Substitutions in a nanobody against a DUF2314 protein

The target is a DUF2314 domain-containing protein from Bacillales: MYKLMNAVVQNKLHPNTFEIPTKSDIAKIKIDTYVKLCFEEVGKQSERMWVLVTFADGENFNGVLHNQPVGLRSVKHGDVVKFKHYNILSAPY

The starting nanobody, numbered sequentially rather than by an antibody scheme: QVQLVESGGGLVQPGRSLRLSCAASGYNADLLEKAWYRQAPGKQRELVASITFTGRTKYADSVKGRFTISRDNGKNTVYLQMNSLKPEDTAVYYCNVRFSGYWGQGTQVTVSS

Backbone model:
Amino acid sequence: MYKLMNAVVQNKLHPNTFEIPTKSDIAKIKIDTYVKLCFEEVGKQSERMWVLVTFADGENFNGVLHNQPVGLRSVKHGDVVKFKHYNILSAPY
Amino acid sequence: QVQLVESGGGLVQPGRSLRLSCAASGYNADLLEKAWYRQAPGKQRELVASITFTGRTKYADSVKGRFTISRDNGKNTVYLQMNSLKPEDTAVYYCNVRFSGYWGQGTQVTVSS
């Protein structure tokens, strides 16, 4: 069972070293946008991976994982991932 | 697991055309952004063209207007139509999913007299 990091909480804990997208950046996220999420499993190193957005309404998102996890076992390349705006580490370029 | 197999490379004269094919299969392969990359000897691999599950395309500046990426209605095969080929297009061409770290053998395209 994986969990997604709450990037907003992490930014509050480490405001000078852990940056997150602005609310304006989040509002621009739409279908075909890549976002970076941090995937966590108990006892494993977290992995920051790219997800292509397939649904977005500003608060709720679905996307498809494009990286192949190295060590995580509860998520794989091609999985549909549901997430919230506060899970997003990086907005697209 | 997703598998992508390239074909259609060859030797052609400058100014001619080739069409590369990429057969995609596997778990949720239709949802993944597919891309053509190329690598010339002594150079870094570069993105040539990509297509998303909604059909949105992107192209490297060096190939805009000459190359077209497309896919079939079933979304299982992705094509790269390469027109007006130049010697600098000589490379091994790879089909892959964007942000994948694994590479196959590719298909050689050689543009020479």

All structures and effects on binding here are computed predictions, not measurements.

The first candidate makes Thr54Ile and Val97Tyr in the nanobody, and predicted affinity is far lower than for the start. Thr54 in CDR2 hydrogen-bonds to target Asp32, which an isoleucine side chain cannot do. Val97 in CDR3 rests against target His77, where a tyrosine may be too bulky. The variant cannot be placed reliably on the target, so both explanations are inferences, and the start remains the running best.

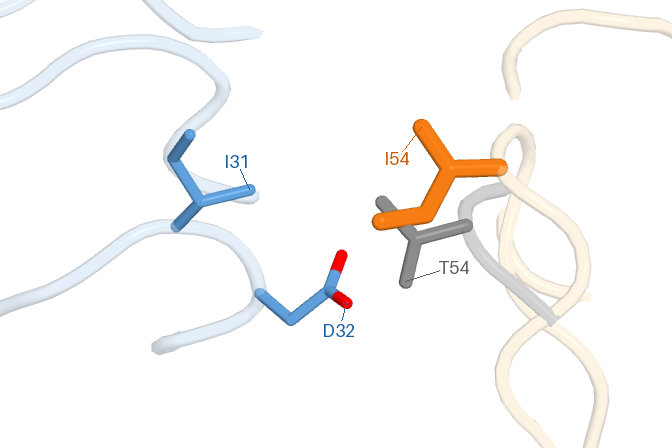
Thr54Ile beside target Ile31 and Asp32, with the old side chain gray, the new one orange and target residues blue. Each close-up shows one of several predicted models, with close polar atoms joined by dashes; the text goes by what most predictions agree on, which may be fewer bonds.

With Phe99Glu and Ser100Thr, predicted affinity is much lower. The binder's Phe99 lies against target Tyr34, Trp50 and His66 while its backbone hydrogen-bonds to target Asn67, whereas Ser100 only grazes the surface. No dependable binding mode emerges, but putting a carboxylate on that aromatic patch is probably the costlier change.

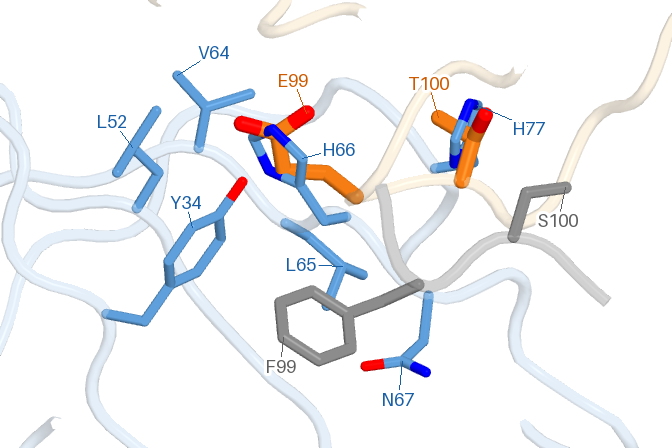
Phe99Glu and Ser100Thr, overlaid on the earlier design's pose, near target Tyr34, His66 and Asn67.

Next come Tyr27Asn, Thr54Ser and Arg98Pro, which give higher predicted affinity. In CDR1, Tyr27 lies across target Lys76, Gly78 and Asp79. Asn27 covers less of this stretch, but keeps the hydrogen bond to Asp79 and adds one to the backbone of target His77. Ser54 retains a hydroxyl and its bond to target Asp32, against which the binder's Arg56 now settles, while Val97 eases away from target His77. Position 98 hardly meets the target as either residue, so any benefit from proline may come from stiffening CDR3. The credit cannot be divided, and all three substitutions enter the running best.

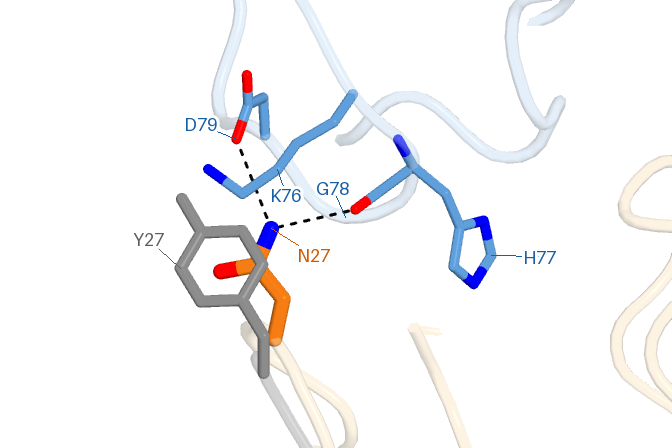
Tyr27Asn with target Lys76, His77, Gly78 and Asp79.

Against this new running best, Leu31Glu with Pro98Tyr leaves predicted affinity far lower. The binder's Leu31 makes a hydrophobic contact with target Val64, a poor partner for a charged glutamate. Replacing Pro98 gives up little direct contact but could alter the loop just before Phe99. The variant's position on the target is too uncertain to show which matters.

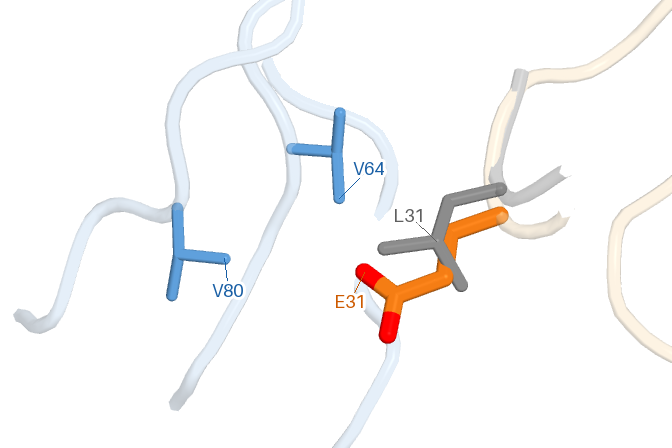
Leu31Glu with target Val64 and Val80.

A candidate combining Leu31Ile, Phe99Leu and Ser100Ile has much lower predicted affinity. It has no trustworthy pose, although all the new side chains are hydrophobic. Leucine at 99 lacks the flat ring that meets target Tyr34 and Trp50, isoleucine at 31 presents a different shape to target Val64, and isoleucine at 100 adds bulk near target His66. Shape may therefore count as much as hydrophobicity.

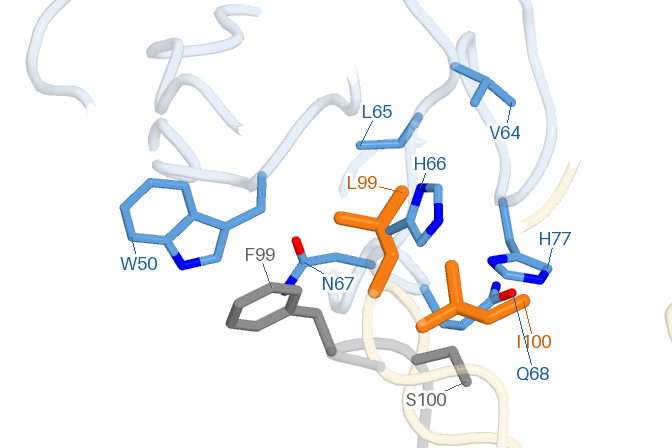
Phe99Leu and Ser100Ile, superimposed on the earlier design's pose, near target Trp50, His66, Gln68 and His77.

For Phe99Tyr and Ser100Leu, predicted affinity is again far lower. Tyrosine preserves the ring, but its hydroxyl would need room and a partner near target Tyr34 and Trp50. Leucine could crowd the target loop from His66 to Gln68, which the small Ser100 only brushes. With an unreliable pose and two substitutions, the hydroxyl alone cannot be blamed.

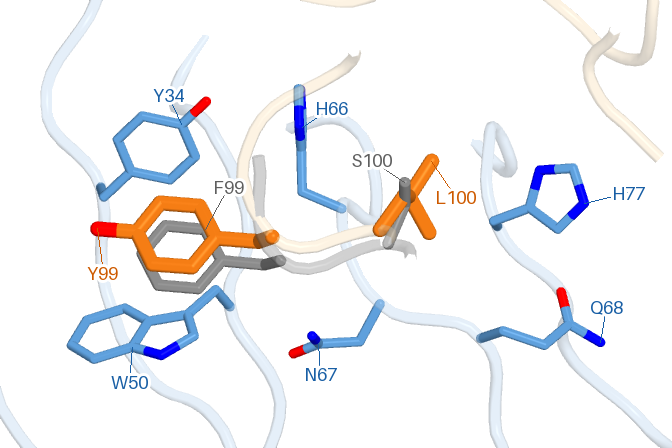
Phe99Tyr and Ser100Leu among target Tyr34, Trp50, His66 and Gln68.

Arg56Tyr, Val97Ser and Phe99His together send predicted affinity sharply lower. The binder's Arg56 forms a salt bridge with target Asp32 that tyrosine cannot replace. Histidine offers target Tyr34 and Trp50 a smaller, more polar ring, and serine removes hydrophobic bulk at 97, where contact is currently slight. Any of these could contribute, and the modelled complex is too uncertain to decide.

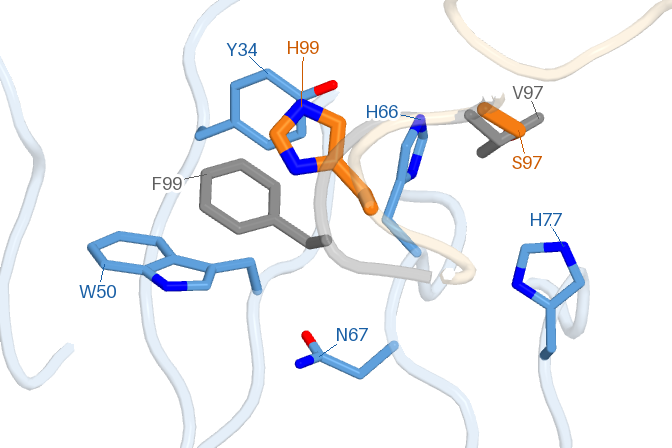
Phe99His and Val97Ser, placed on the earlier design's pose, with target Tyr34, Trp50, His66 and His77.

The next candidate carries Glu33Met and Ser54Lys, and its predicted affinity is far lower. The binder's Glu33 leans on target Tyr34 and hydrogen-bonds to it, while its backbone bonds to target His66. Methionine is a poor substitute as an acceptor. Lysine might seem a natural partner for target Asp32, but it is probably too long to reproduce the bond made by Ser54. No convincing pose is available to check this.

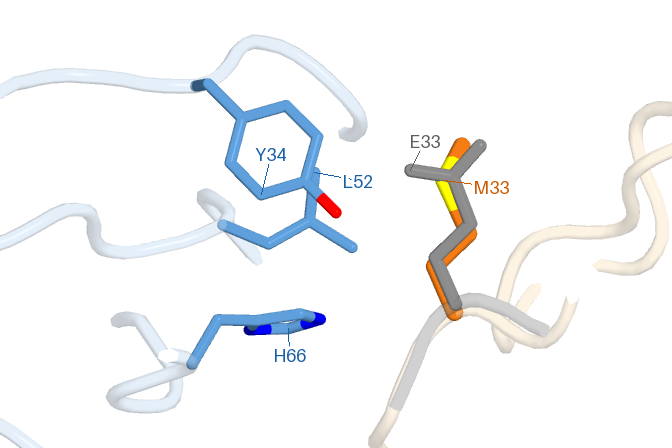
Glu33Met with target Tyr34, Leu52 and His66.

Pairing Leu32Gln with Phe99Leu also makes predicted affinity much lower. The binder's Leu32 sits against target His66 and His77, and glutamine would put a polar amide into that contact. Position 99 again loses its ring beside target Tyr34 and Trp50. Both candidates containing Leu99 lack a well-defined pose, which casts suspicion on it, though neither tests it alone.

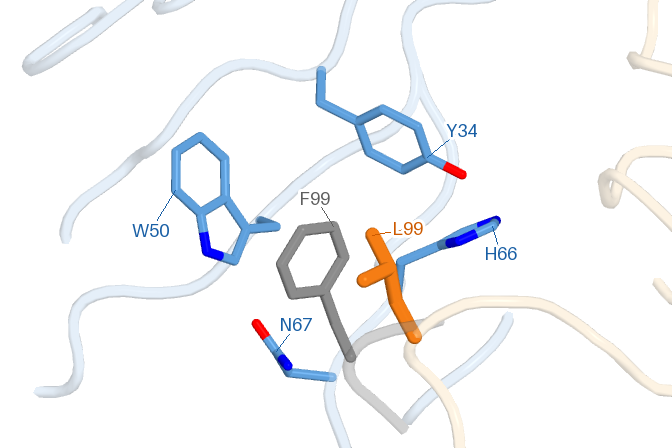
Phe99Leu with target Tyr34, Trp50, His66 and Asn67.

When Leu32Pro accompanies Arg56Ile, predicted affinity comes out far lower. Proline would reach less far toward target His66 and His77 and could distort CDR1 next to the backbone bond made by the binder's Glu33. Isoleucine gives up the charge pairing with target Asp32. This reasoning rests on the old contacts, since the new ones cannot be assigned.

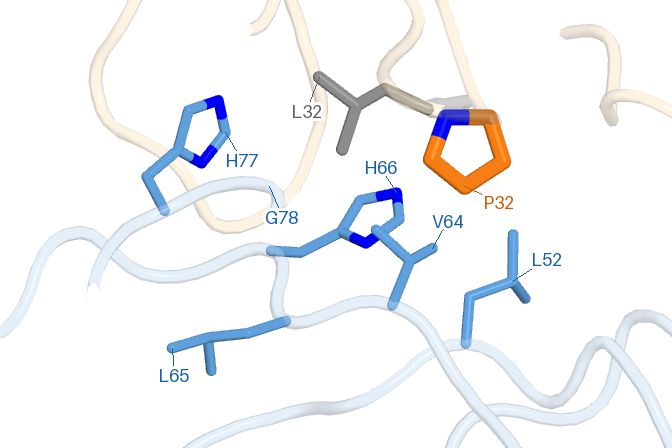
Leu32Pro, overlaid on the earlier design's pose, near target Val64, His66 and His77.

Glu33Thr and Pro98Ser yield much lower predicted affinity, which the contacts explain poorly. Thr33 keeps the hydrogen bond to target Tyr34 and the backbone bond to target His66, Ser98 stays peripheral, and Val97 even regains its contact with target His77. The shorter side chain at 33 no longer lies against the Tyr34 ring, and serine may loosen CDR3, so either could be responsible.

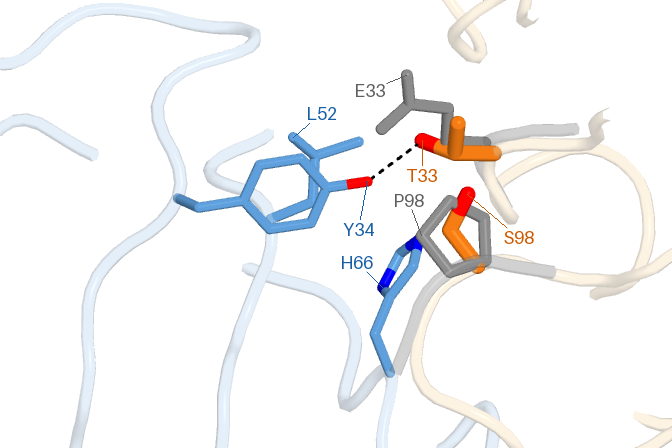
Glu33Thr and Pro98Ser with target Tyr34, Leu52 and His66.

With Phe53Arg and Gly101Asp, predicted affinity is higher. The binder's Phe53 touches target Ile31 and Thr54, whereas Arg53 finds no lasting partner, so that aromatic contact appears dispensable. Gly101 has no stable contact, but Asp101 hydrogen-bonds through its backbone to target Gln68, perhaps because replacing glycine steadies the loop. Elsewhere in the binder, Arg56 gains a bond to the backbone of target Asp32 and is no longer close to the like-charged target Lys30, and Val97 returns to target His77. In exchange, Asn27 loses its contact with target Gly78 and Tyr102 its bond to target Gln68. Both substitutions join the running best, with their separate contributions unknown.

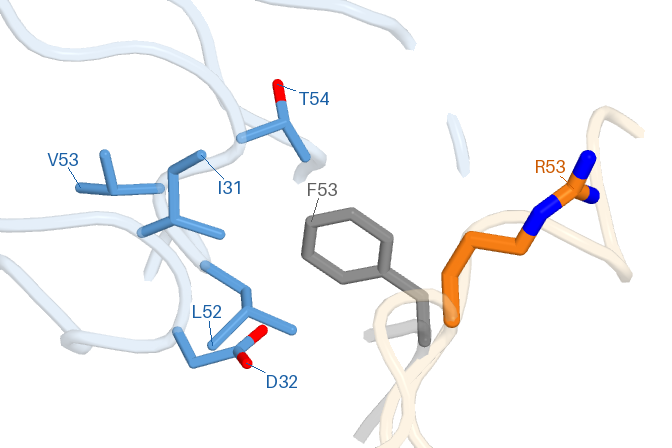
Phe53Arg with target Ile31, Asp32, Leu52 and Thr54.

Leu32Phe, Glu33Asp and Arg56Lys follow, and predicted affinity is far lower. Each keeps its chemical class, yet the complex becomes poorly defined. The binder's Leu32 now nestles among target Val64, His66, His77 and Gly78, where phenylalanine may not fit. Aspartate may fall short of target Tyr34, and lysine lacks the broad guanidinium group that arginine can offer target Asp32.

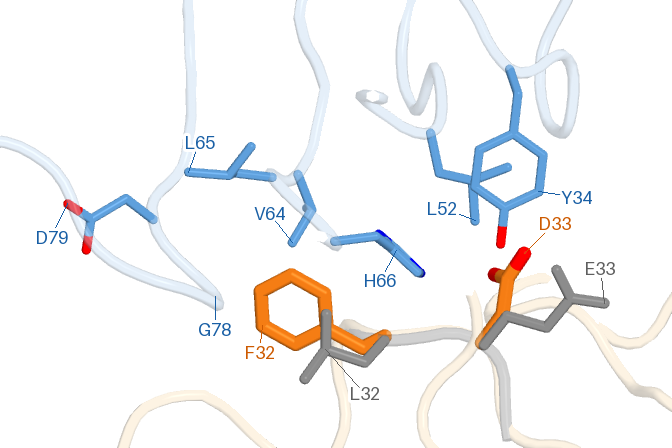
Leu32Phe and Glu33Asp, superimposed on the earlier design's pose, with target Tyr34, Val64, His66 and Gly78.

The candidate with Asn27Tyr and Thr52Ser has much lower predicted affinity. Tyr27 again spans target Lys76, Gly78 and Asp79, keeping the bond to Asp79 but giving up the one to the backbone of target His77. Ser52 still hydrogen-bonds to target Asp32 but loses threonine's close fit against it, and the binder's Arg56 loses its bond to that residue's backbone. Threonine's methyl group may help organize this part of CDR2, although this pair alone cannot show it.

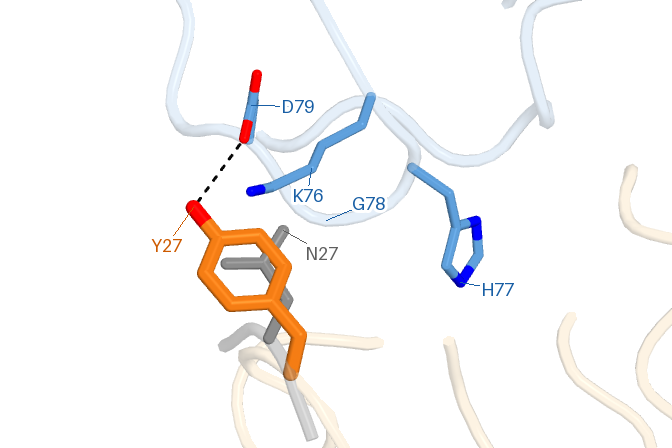
Asn27Tyr with target Lys76, His77, Gly78 and Asp79.

Combining Asn27Tyr with Tyr102Thr gives higher predicted affinity, and both pass into the running best. Tyr27 makes the same contacts as in the previous candidate. At 102, a ring that merely rests against target Gln68 gives way to a short side chain that hydrogen-bonds to it, a sensible match for an amide. Since the two candidates share Tyr27, the gap between them lies with positions 52 and 102, suggesting that Thr52Ser is harmful, Tyr102Thr helpful, or both.

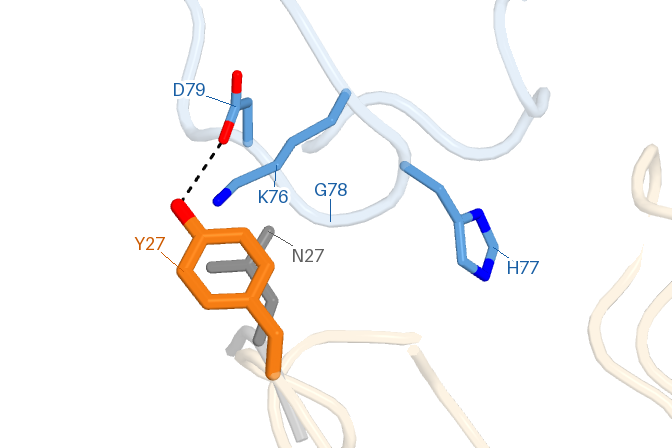
Asn27Tyr beside the target stretch from Lys76 to Asp79.

Under Ser54Thr and Thr102Tyr, predicted affinity is far lower. Thr54 keeps the hydrogen bond to target Asp32 and adds close contact with it, but the neighbouring Thr52 loses touch with target Leu52. Tyr102 lies against target Gln68 and His77 without the hydrogen bond that Thr102 makes. The added surface apparently does not repay these losses, and neither substitution is kept.

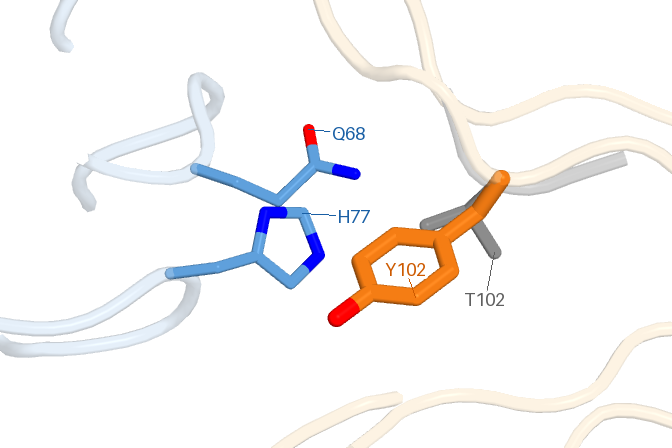
Thr102Tyr with target Gln68 and His77.

The best design overall carries Phe53Arg, Thr54Ser, Arg98Pro, Gly101Asp and Tyr102Thr, with Tyr27 restored. Its interface is modelled with confidence, and its predicted affinity is far higher than that of the start.

Its sequence is: QVQLVESGGGLVQPGRSLRLSCAASGYNADLLEKAWYRQAPGKQRELVASITRSGRTKYADSVKGRFTISRDNGKNTVYLQMNSLKPEDTAVYYCNVPFSDTWGQGTQVTVSS

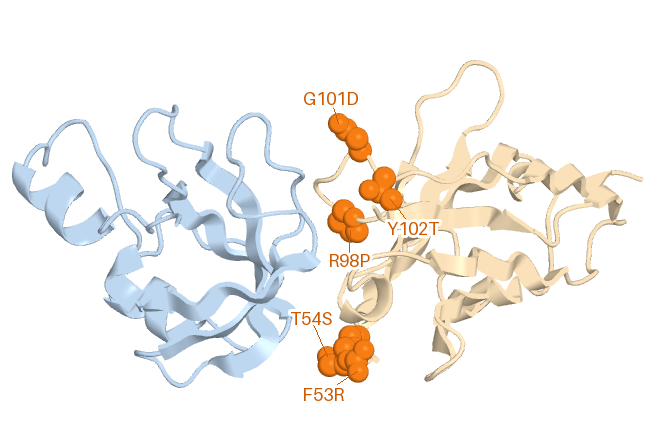
The whole final complex, with the target pale blue, the binder pale orange and side chains that differ from the start as orange spheres.

The predictions favor a binder that engages this target with all three CDRs. In CDR1, that means leucines at 31 and 32 against target Val64, His66 and His77, and a glutamate at 33 long enough to lie against target Tyr34 as well as bond to it. The binder's Tyr27 and Asn28 hydrogen-bond to target Asp79 and Gly78, though asparagine also serves at 27. In CDR2, Thr52, Ser54 and Arg56 surround target Asp32 with small hydroxyl side chains and a positive charge, while position 53 need not be aromatic. In CDR3, the favored arrangement has Phe99 against target Tyr34, Trp50 and Tyr93, a compact valine at 97, proline at 98 and a small serine at 100, with the Asp101 backbone and Thr102 bonding to target Gln68.

The predictions argue against replacing Phe99, putting polar residues at 31 or 32, adding bulk at 54 or 100, and removing the partners of target Asp32. Because the substitutions always come in groups, these preferences are inferred from the pattern, but even conservative swaps at the central contacts repeatedly accompany much lower predicted affinity.